Substitutions in a nanobody aimed at a Pedobacter helix-turn-helix protein

The target is a helix-turn-helix domain protein from the bacterium Pedobacter, and the sequence used here may be one domain of it. Helix-turn-helix domains are best known for binding DNA. The binder is a nanobody of 116 residues, numbered sequentially along the chain. Structures and outcomes alike are computed, and no experiment stands behind them.

Target sequence: MNDSTGKKIKMLRRQKKWAQKDMAGMLDISVPAYSKIECEITDINITRLIQVADVLGVEPCTLLPGHNGDDLLKEENKKLKEKLQYVEKEMMNLQAKLIGMYEAR

Starting nanobody: QVQLQESGGGLVQAGGSLRLSCVASGRTFSITQWVWFRQAPGKERKFVAAINDYSIKYAESVKGRFTISRDNAKNTVHLQMNSLKPEDTAVYYCHSQDRRTLENYWGKGTQVTVSS

In silico complex, binder last:
Amino acid sequence: MNDSTGKKIKMLRRQKKWAQKDMAGMLDISVPAYSKIECEITDINITRLIQVADVLGVEPCTLLPGHNGDDLLKEENKKLKEKLQYVEKEMMNLQAKLIGMYEAR
Amino acid sequence: QVQLQESGGGLVQAGGSLRLSCVASGRTFSITQWVWFRQAPGKERKFVAAINDYSIKYAESVKGRFTISRDNAKNTVHLQMNSLKPEDTAVYYCHSQDRRTLENYWGKGTQVTVSS
């Protein structure tokens, strides 16, 4: 998926459950100025891009259009979460079987 | 499951100091980003201070009075709050991100009350 820089920034902010005002506060800019960054009204300069990436906890390159390194990490994270959920489900199933065997005695 | 637990809150007189801590427990890999927020009753949550591998940032209202620090080996962040004012009264929340998993965590908060 080839999201724009502003869309990537918005997605990452929303994953953190942060409001635009939280981002604006950490960047020391106004909320309207931050909103323009997410809406891509003007090109973001390199200095600002680095500051935004720092606040979001990602490498600046992941915010560039066409970069898919973040997608690889998301896919790996998804696979690990699915594996964890599977193991937890199997553990719950085994526990239920043990309880059922005990109660049937 | 990762859990964040804040501690160190309480009641203090204006001009006093408190030190908050937040500890991450559970299956963590690389927690390097920490943020403190605060929320007064009936008001919106506000940014207070942040620390990561590259920088430390403070809200203007707390600069010079608050100091954020961390101990990555113990998965702990601290907020030293000096020269406290009644307007610092709020529930303080910590937030962290694990850089490897990209998961984000929130604590339940600790109350800080500053009396005049």

The site on the target combines helix surface with loops. Lys16, Lys17 and Lys21 make one side basic, while Asp22, Asp54 and Glu59 supply acidic points. Between them lie nonpolar surfaces: Trp18, Met26, Val55, Leu56 and Val58, with Gly25 and Gly57 leaving little side chain in the way.

In the starting design, the binder's Gln33, His95, Asn104 and Trp106 gather around target Lys16 and Trp18. Val35 and Phe37 also lie against Trp18, and Phe47 covers Gly25 and Met26. Asn52, Tyr54 and Ser55 in CDR2 meet Asp54, and Arg99 in CDR3 pairs with Glu59. Each design below is compared with the best design so far, which at first is this one.

The first design carries H95G and E103Q, both in CDR3. Model output for the pair is strongly impaired binding to the target, so the best design so far stands. His95 lies against Lys16 and Trp18, and Glu103 forms a salt bridge with Lys81. The variant has no reliable predicted pose, so its new contacts cannot be read. Glycine has no side chain to cover Trp18 and glutamine has no charge for Lys81, but the two effects cannot be separated.

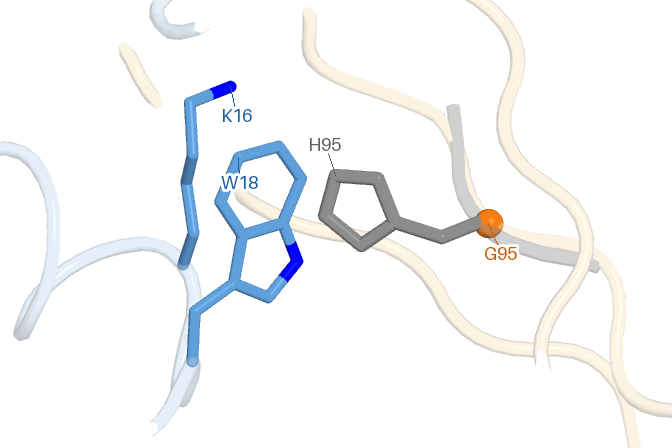
H95G laid onto the earlier design's pose, with the old side chain in gray, the new residue in orange and target Lys16 and Trp18 in blue. Throughout, dashed lines are the polar contacts of just the one model drawn; a bond that most other predictions lack is treated as absent in the text.

The next design combines R99S and N104Y, again in CDR3. The annotation is affinity-reducing by a wide margin, as a prediction, and neither substitution is kept. Arg99 starts with a salt bridge to Glu59, and Asn104 both hydrogen-bonds to Lys16 and rests against it. Serine cannot keep the charge pair, and tyrosine is much bulkier than asparagine. Either could contribute, but the model places this variant too uncertainly to tell.

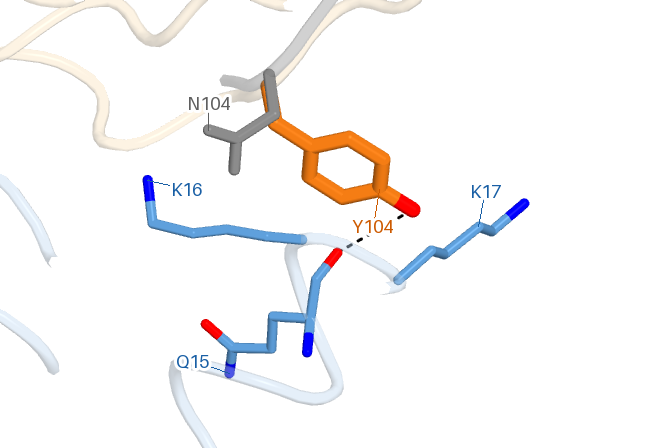
N104Y beside target residues Gln15, Lys16 and Lys17.

Q97Y changes one residue in CDR3. The variant looks, in the predictions, like a better binder than the best design so far, and takes its place. Gln97 makes only marginal contact with Lys16, Leu56 and Gly57; Tyr97 still sits lightly there but also reaches Val58. Elsewhere, the binder's Lys57 gains a salt bridge with Asp54. An aromatic ring plausibly suits this largely nonpolar patch better than an amide, though such light contacts explain the gain only in part.

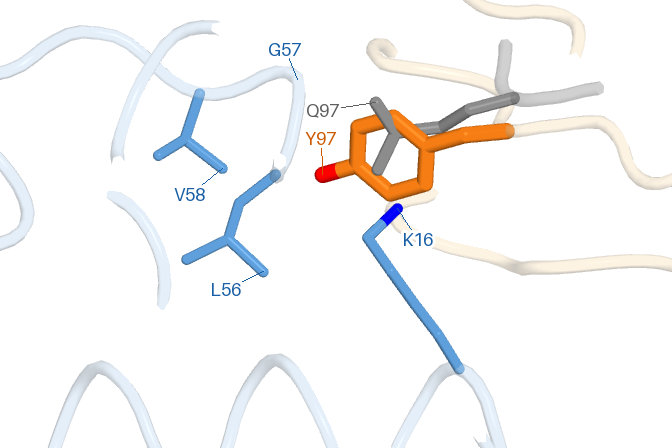
Q97Y near target residues Lys16, Leu56, Gly57 and Val58.

The following design joins N52E in CDR2 to N104D in CDR3. Model output is strongly impaired binding to the target, and the best design so far is unchanged. Asn52 hydrogen-bonds to the side chain and backbone of Asp54, while Asn104 touches Lys16. Glutamate at 52 would put one acid beside another, a likely source of repulsion. Aspartate at 104 faces a lysine, where its charge could have helped. With no dependable pose, the damage cannot be assigned to either.

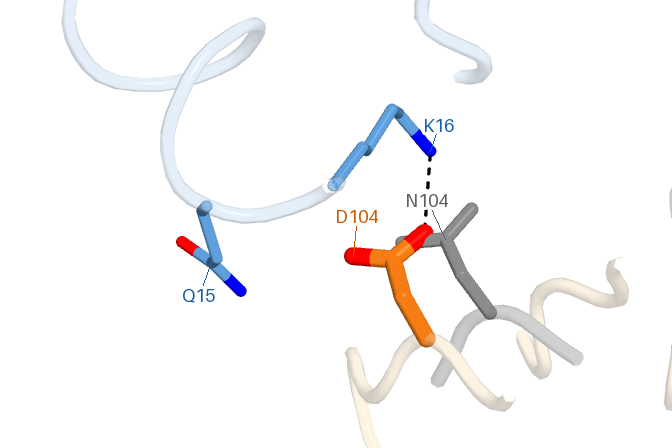
N104D beside target residues Gln15 and Lys16.

Y54R places a positive charge in CDR2. Its annotation is affinity-reducing, as a prediction, and the substitution is dropped. Tyr54 only grazes Asp54 and Glu59, whereas Arg54 forms salt bridges with both, hydrogen-bonds to the backbone of Val58 and covers Gly57. Yet the whole pose shifts: Phe37 loses Trp18 and Met26, Arg27 loses its salt bridge with Glu88, and Arg45 comes close to Lys21, a like charge. The new local contacts probably do not repay those losses.

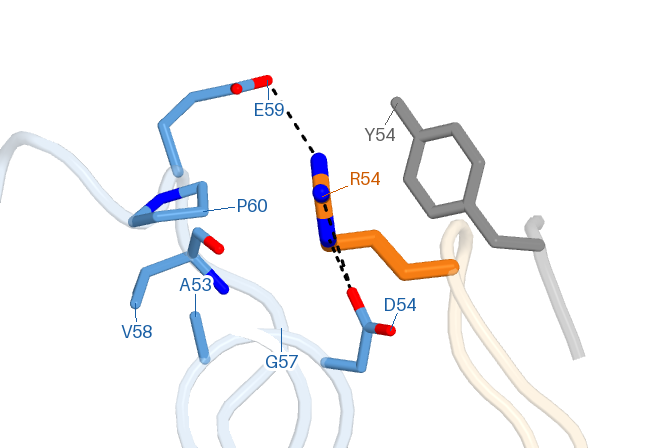
Y54R among target residues Asp54, Gly57, Val58 and Glu59.

Q33M in CDR1 and H95V in CDR3 are tried together. The variant looks like a far worse binder than the best design so far, by prediction, and is not carried forward. Gln33 hydrogen-bonds to Lys16 and to the backbone of Val55, and His95 lies on Lys16 and Trp18. Methionine cannot replace the amide's hydrogen bonds, and valine lacks the aromatic ring of histidine. The pose is unreliable, and the pair leaves the blame shared.

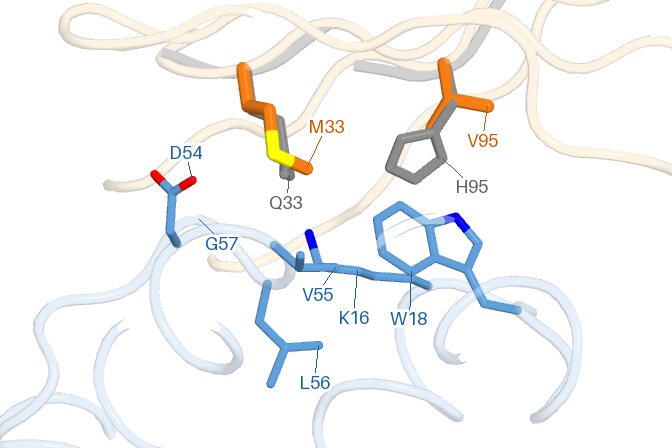
Q33M and H95V laid onto the earlier design's pose, near target residues Lys16, Trp18, Val55 and Gly57.

L102Y changes a CDR3 residue that lies toward the edge of the interface. Model output is essentially unaltered binding to the target, so the best design so far stays as it is. Leu102 rests on Leu73 and Lys74, and Tyr102 covers the same two residues. The binder's Glu103 also gains contact with Lys81. Keeping the same nonpolar coverage probably explains why so little changes.

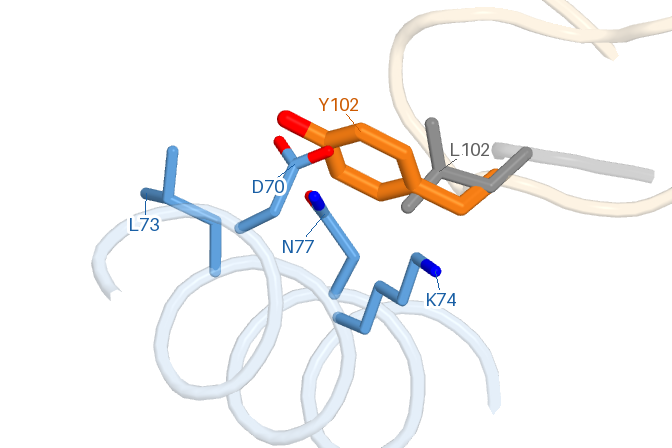
L102Y near target residues Asp70, Leu73, Lys74 and Asn77.

R99Y is a single substitution in CDR3. The annotation is affinity-reducing by a wide margin, as a prediction, and arginine is retained. In the best design so far, Arg99 makes only slight contact with Gly57 and Glu59. Tyr99 settles on Val58 instead, while Arg27 loses its salt bridge with Glu88 and the backbone of Arg100 loses its hydrogen bond to Asn77. Tyrosine also removes a positive charge near Glu59, which may matter, but the contact changes look small for so large a drop.

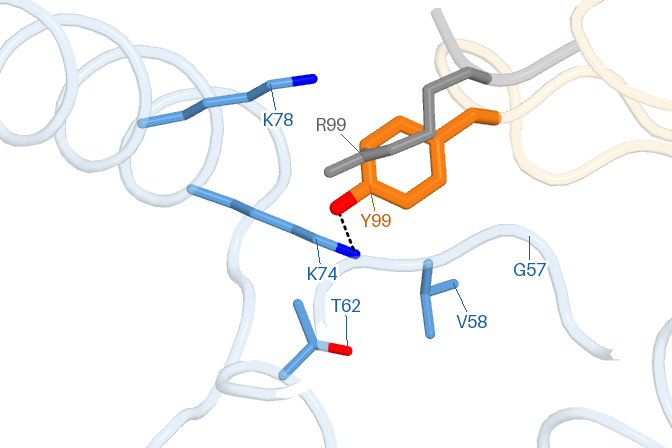
R99Y with the old binder laid onto the new pose, near target residues Gly57, Val58 and Lys74.

V35P alters a CDR1 residue facing Trp18. The variant looks like a far worse binder than the best design so far, as predicted, and valine stays. Val35 rests against the target's tryptophan. Proline is also nonpolar, so lost greasiness is an unlikely cause; its rigid ring restricts the backbone and may disturb the loop. The model gives no trustworthy pose in which to check this.

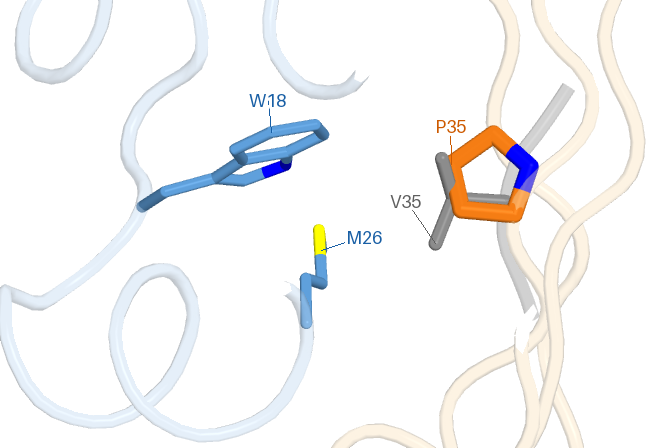
V35P facing target residues Trp18 and Met26.

D53E in CDR2 and L102Q in CDR3 come together. Model output is improved binding to the target, and both become part of the best design so far. Asp53 has no steady target contact, while Glu53 makes a backbone hydrogen bond to Asp54. Leu102 covers Leu73 and Lys74; Gln102 makes only slight contact with Asp70 and Lys74. Elsewhere, Gln33 reaches Trp18 and Phe47 reaches Asp22, while Arg45 loses its salt bridge with Asp22 and Phe37 its contact with Met26. Polar glutamine may suit the charged edge, but the pair does not show which substitution helps.

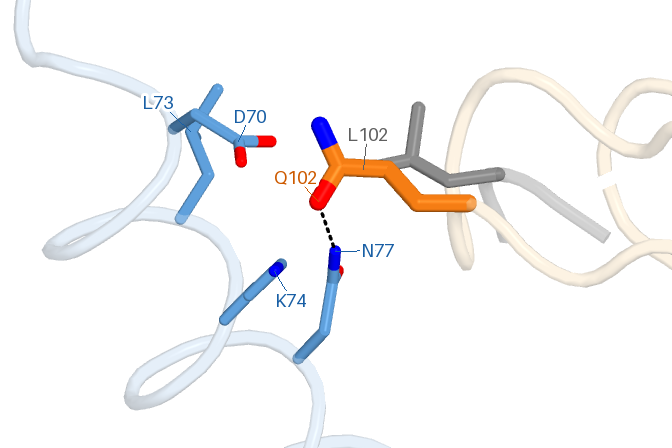
L102Q near target residues Asp70, Leu73, Lys74 and Asn77.

Q33Y in CDR1 and R99N in CDR3 form the next pair. The annotation is affinity-reducing by a wide margin, as a prediction, and neither is kept. Gln33 bonds to Lys16 and to the backbone of Val55 and touches Trp18. Tyr33 keeps Trp18 and the Val55 bond but loses Lys16. Arg99 has a salt bridge with Glu59 and a hydrogen bond to the backbone of Gly57; Asn99 keeps neither and only grazes Lys16. Lost polar and charged contacts are a plausible cause, shared between the two positions.

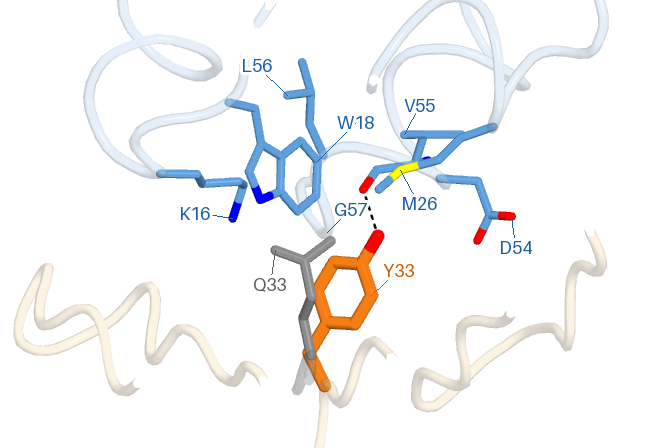
Q33Y near target residues Lys16, Trp18, Val55 and Gly57.

H95I tests CDR3 position 95 by itself. The variant looks like a far worse binder than the best design so far, in the model's estimate, and histidine remains. His95 lies against Lys16 and Trp18. Isoleucine is nonpolar and fairly bulky, so bulk alone does not seem to be enough; the aromatic, polar ring of histidine probably suits a lysine beside a tryptophan better. No confident placement of the variant is available to confirm it.

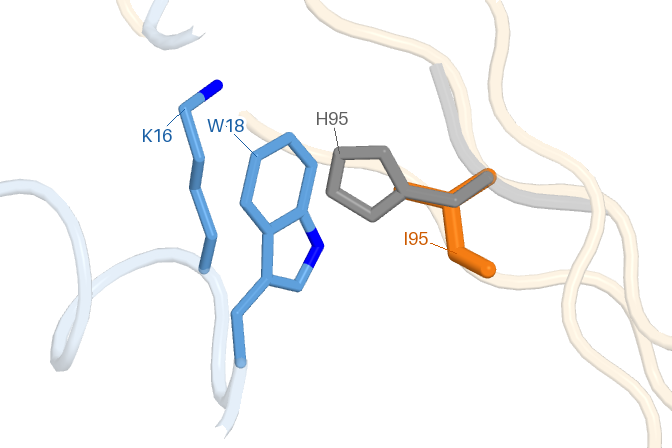
H95I laid onto the earlier design's pose, beside target residues Lys16 and Trp18.

V35Y puts a large aromatic residue at the CDR1 position facing Trp18. Model output is impaired binding to the target, and the substitution is set aside. Tyr35 keeps Trp18, adds Met26 and hydrogen-bonds to the backbone of Val55. In exchange, Gln33 loses Lys16, Trp18 and its own bond to the Val55 backbone, moving onto Gly57. The larger side chain probably displaces its neighbor, so one residue's gain is another's loss.

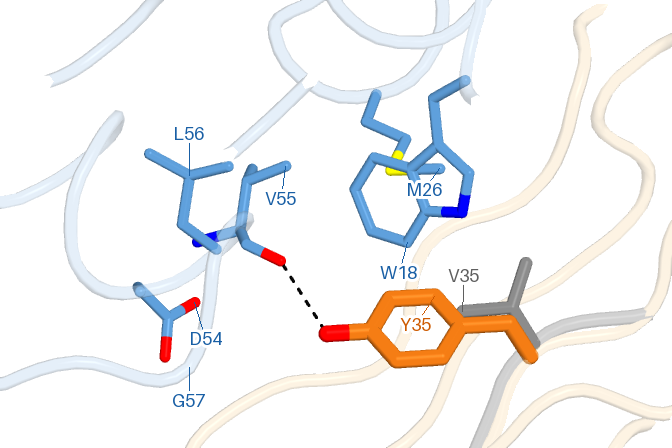
V35Y near target residues Trp18, Met26, Val55 and Gly57.

Y54P returns to CDR2. The annotation is affinity-reducing, as a prediction, and tyrosine stays. Tyr54 now rests on Asp54 and makes a backbone hydrogen bond to it; Pro54 has no steady target contact. Phe47 also loses Asp22, although Arg45 regains a salt bridge with that residue and Phe37 regains Met26. The loss of tyrosine's direct contacts is the likeliest reason for the decline.

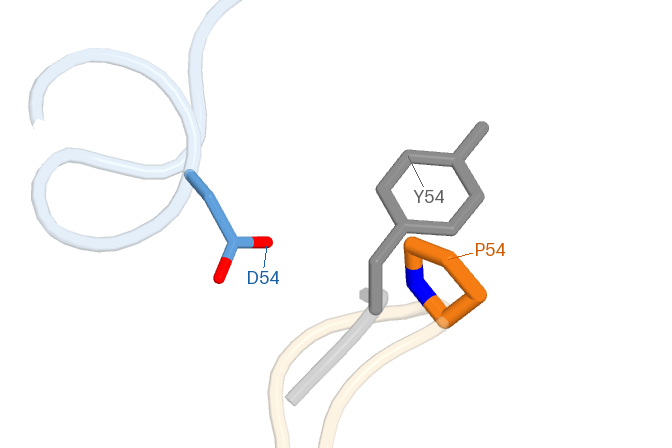
Y54P beside target residue Asp54.

T32V is a small change in CDR1. The variant looks, by prediction, like a better binder than the best design so far, and replaces it. Thr32 barely meets Gly57, whereas Val32 sits firmly against it. The two side chains are similar in size, so swapping a hydroxyl for a nonpolar methyl group probably favors this contact. No other change in contacts stands out.

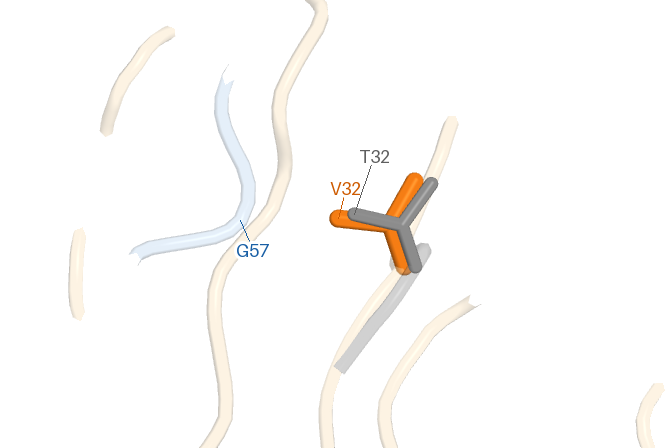
T32V against target residue Gly57.

N52K in CDR2 and N104P in CDR3 are combined next. Model output is strongly impaired binding to the target, and both are discarded. Asn52 rests on Asp54, and Asn104 bonds to Lys16 and lies against it. Lysine could in principle attract Asp54, but proline has no polar side chain to offer Lys16. That loss may weigh heavily, though the pose is too uncertain to show it and the pair does not isolate it.

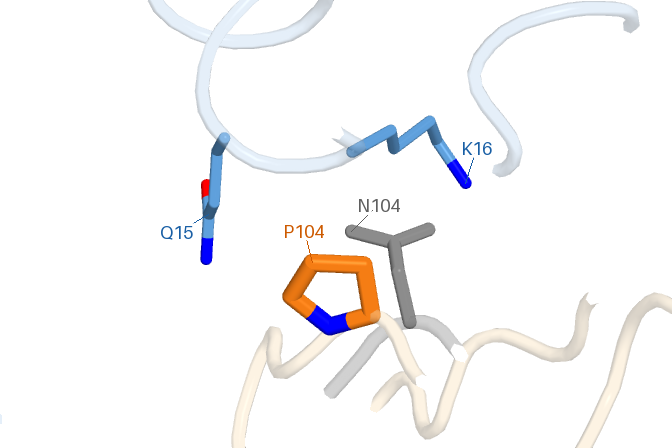
N104P beside target residues Gln15 and Lys16.

Y97D replaces the CDR3 tyrosine with an acid. The annotation is affinity-reducing by a wide margin, as a prediction, and Tyr97 is kept. Tyr97 lies on Gly57; Asp97 forms a salt bridge with Lys16 instead. Gln33 meanwhile loses its hydrogen bond to Lys16 and its contact with Trp18, although Asn52 regains hydrogen bonds to Asp54. One new charge pair probably does not make up for the lost aromatic surface and the disturbed Gln33.

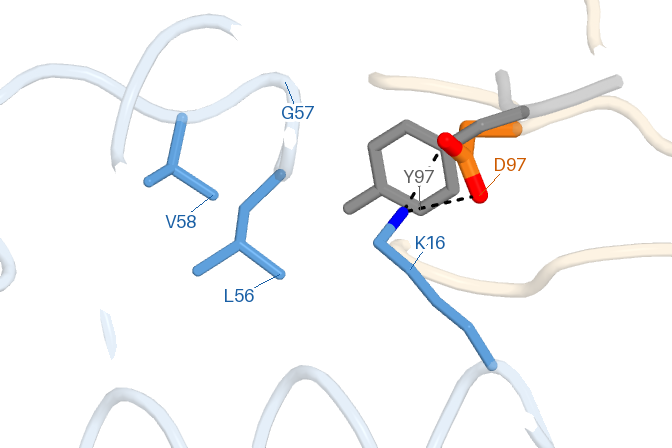
Y97D near target residues Lys16, Leu56, Gly57 and Val58.

V32G in CDR1 and R99K in CDR3 are introduced together. The variant looks like a worse binder than the best design so far, in the predictions, and is not adopted. Val32 covers Gly57, while Gly32 has no steady contact. Arg99 hydrogen-bonds to the backbone of Gly57; Lys99 gives that up for a salt bridge with Glu59. The backbones of Glu53 and Ser55 also lose their bonds to Asp54. Removing valine's nonpolar side chain likely hurts, but the share due to lysine is unknown.

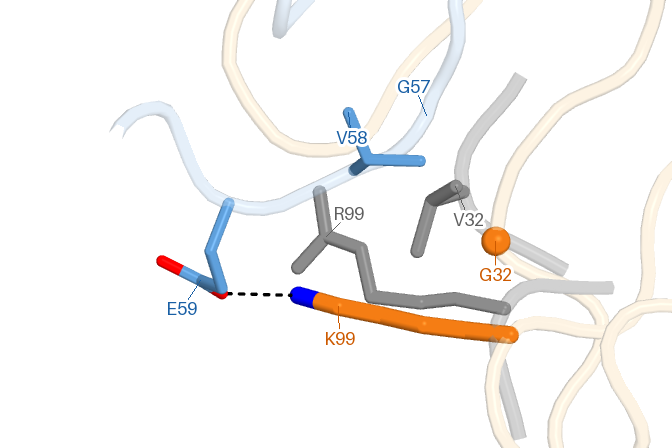
V32G and R99K near target residues Gly57, Val58 and Glu59.

The best design overall is therefore the one carrying T32V, D53E, Q97Y and L102Q. It is predicted to be a far better binder than the starting nanobody, and its modelled interface is confident.

Final nanobody: QVQLQESGGGLVQAGGSLRLSCVASGRTFSIVQWVWFRQAPGKERKFVAAINEYSIKYAESVKGRFTISRDNAKNTVHLQMNSLKPEDTAVYYCHSYDRRTQENYWGKGTQVTVSS

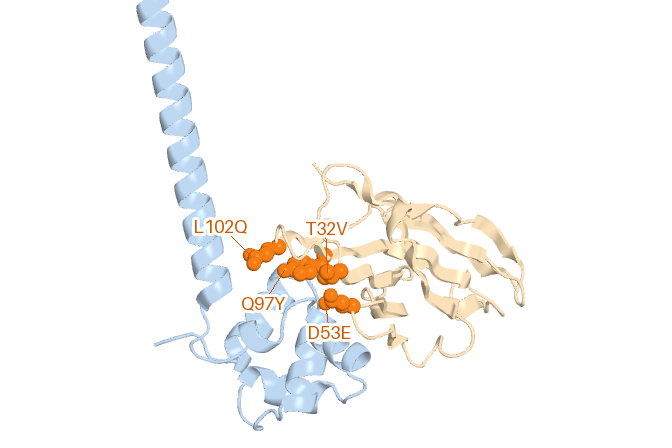
The whole final complex, with the target in pale blue, the binder in pale orange and the side chains that differ from the start as orange spheres.

Taken together, the predictions favor a binder that fits closely around target Lys16 and Trp18. Position 95 favors histidine: isoleucine fails there alone, and glycine and valine fail in pairs. Position 35 favors a compact nonpolar residue, valine, over rigid proline or bulky tyrosine. Gln33 and Asn104 supply polar contacts to Lys16, and every design that replaces either one fares worse, though always alongside a second substitution.

Around Gly57, the predictions favor valine at position 32 and tyrosine at position 97, where an amide is less favorable and an acid much less so. Arginine looks best at position 99; tyrosine fails there alone, while serine, asparagine and lysine are tested only in pairs. Facing Asp54, tyrosine is preferred at position 54 over arginine or proline, and asparagine is the safer choice at 52, on paired evidence only. Position 102 is more tolerant, and the benefit of D53E with L102Q remains shared. Phe37, Phe47 and Trp106 provide much of the aromatic contact but are never varied, so their importance is inferred from contacts alone. What to avoid is a new charge or added bulk that wins a local contact while pulling its neighbors away from Lys16 and Trp18.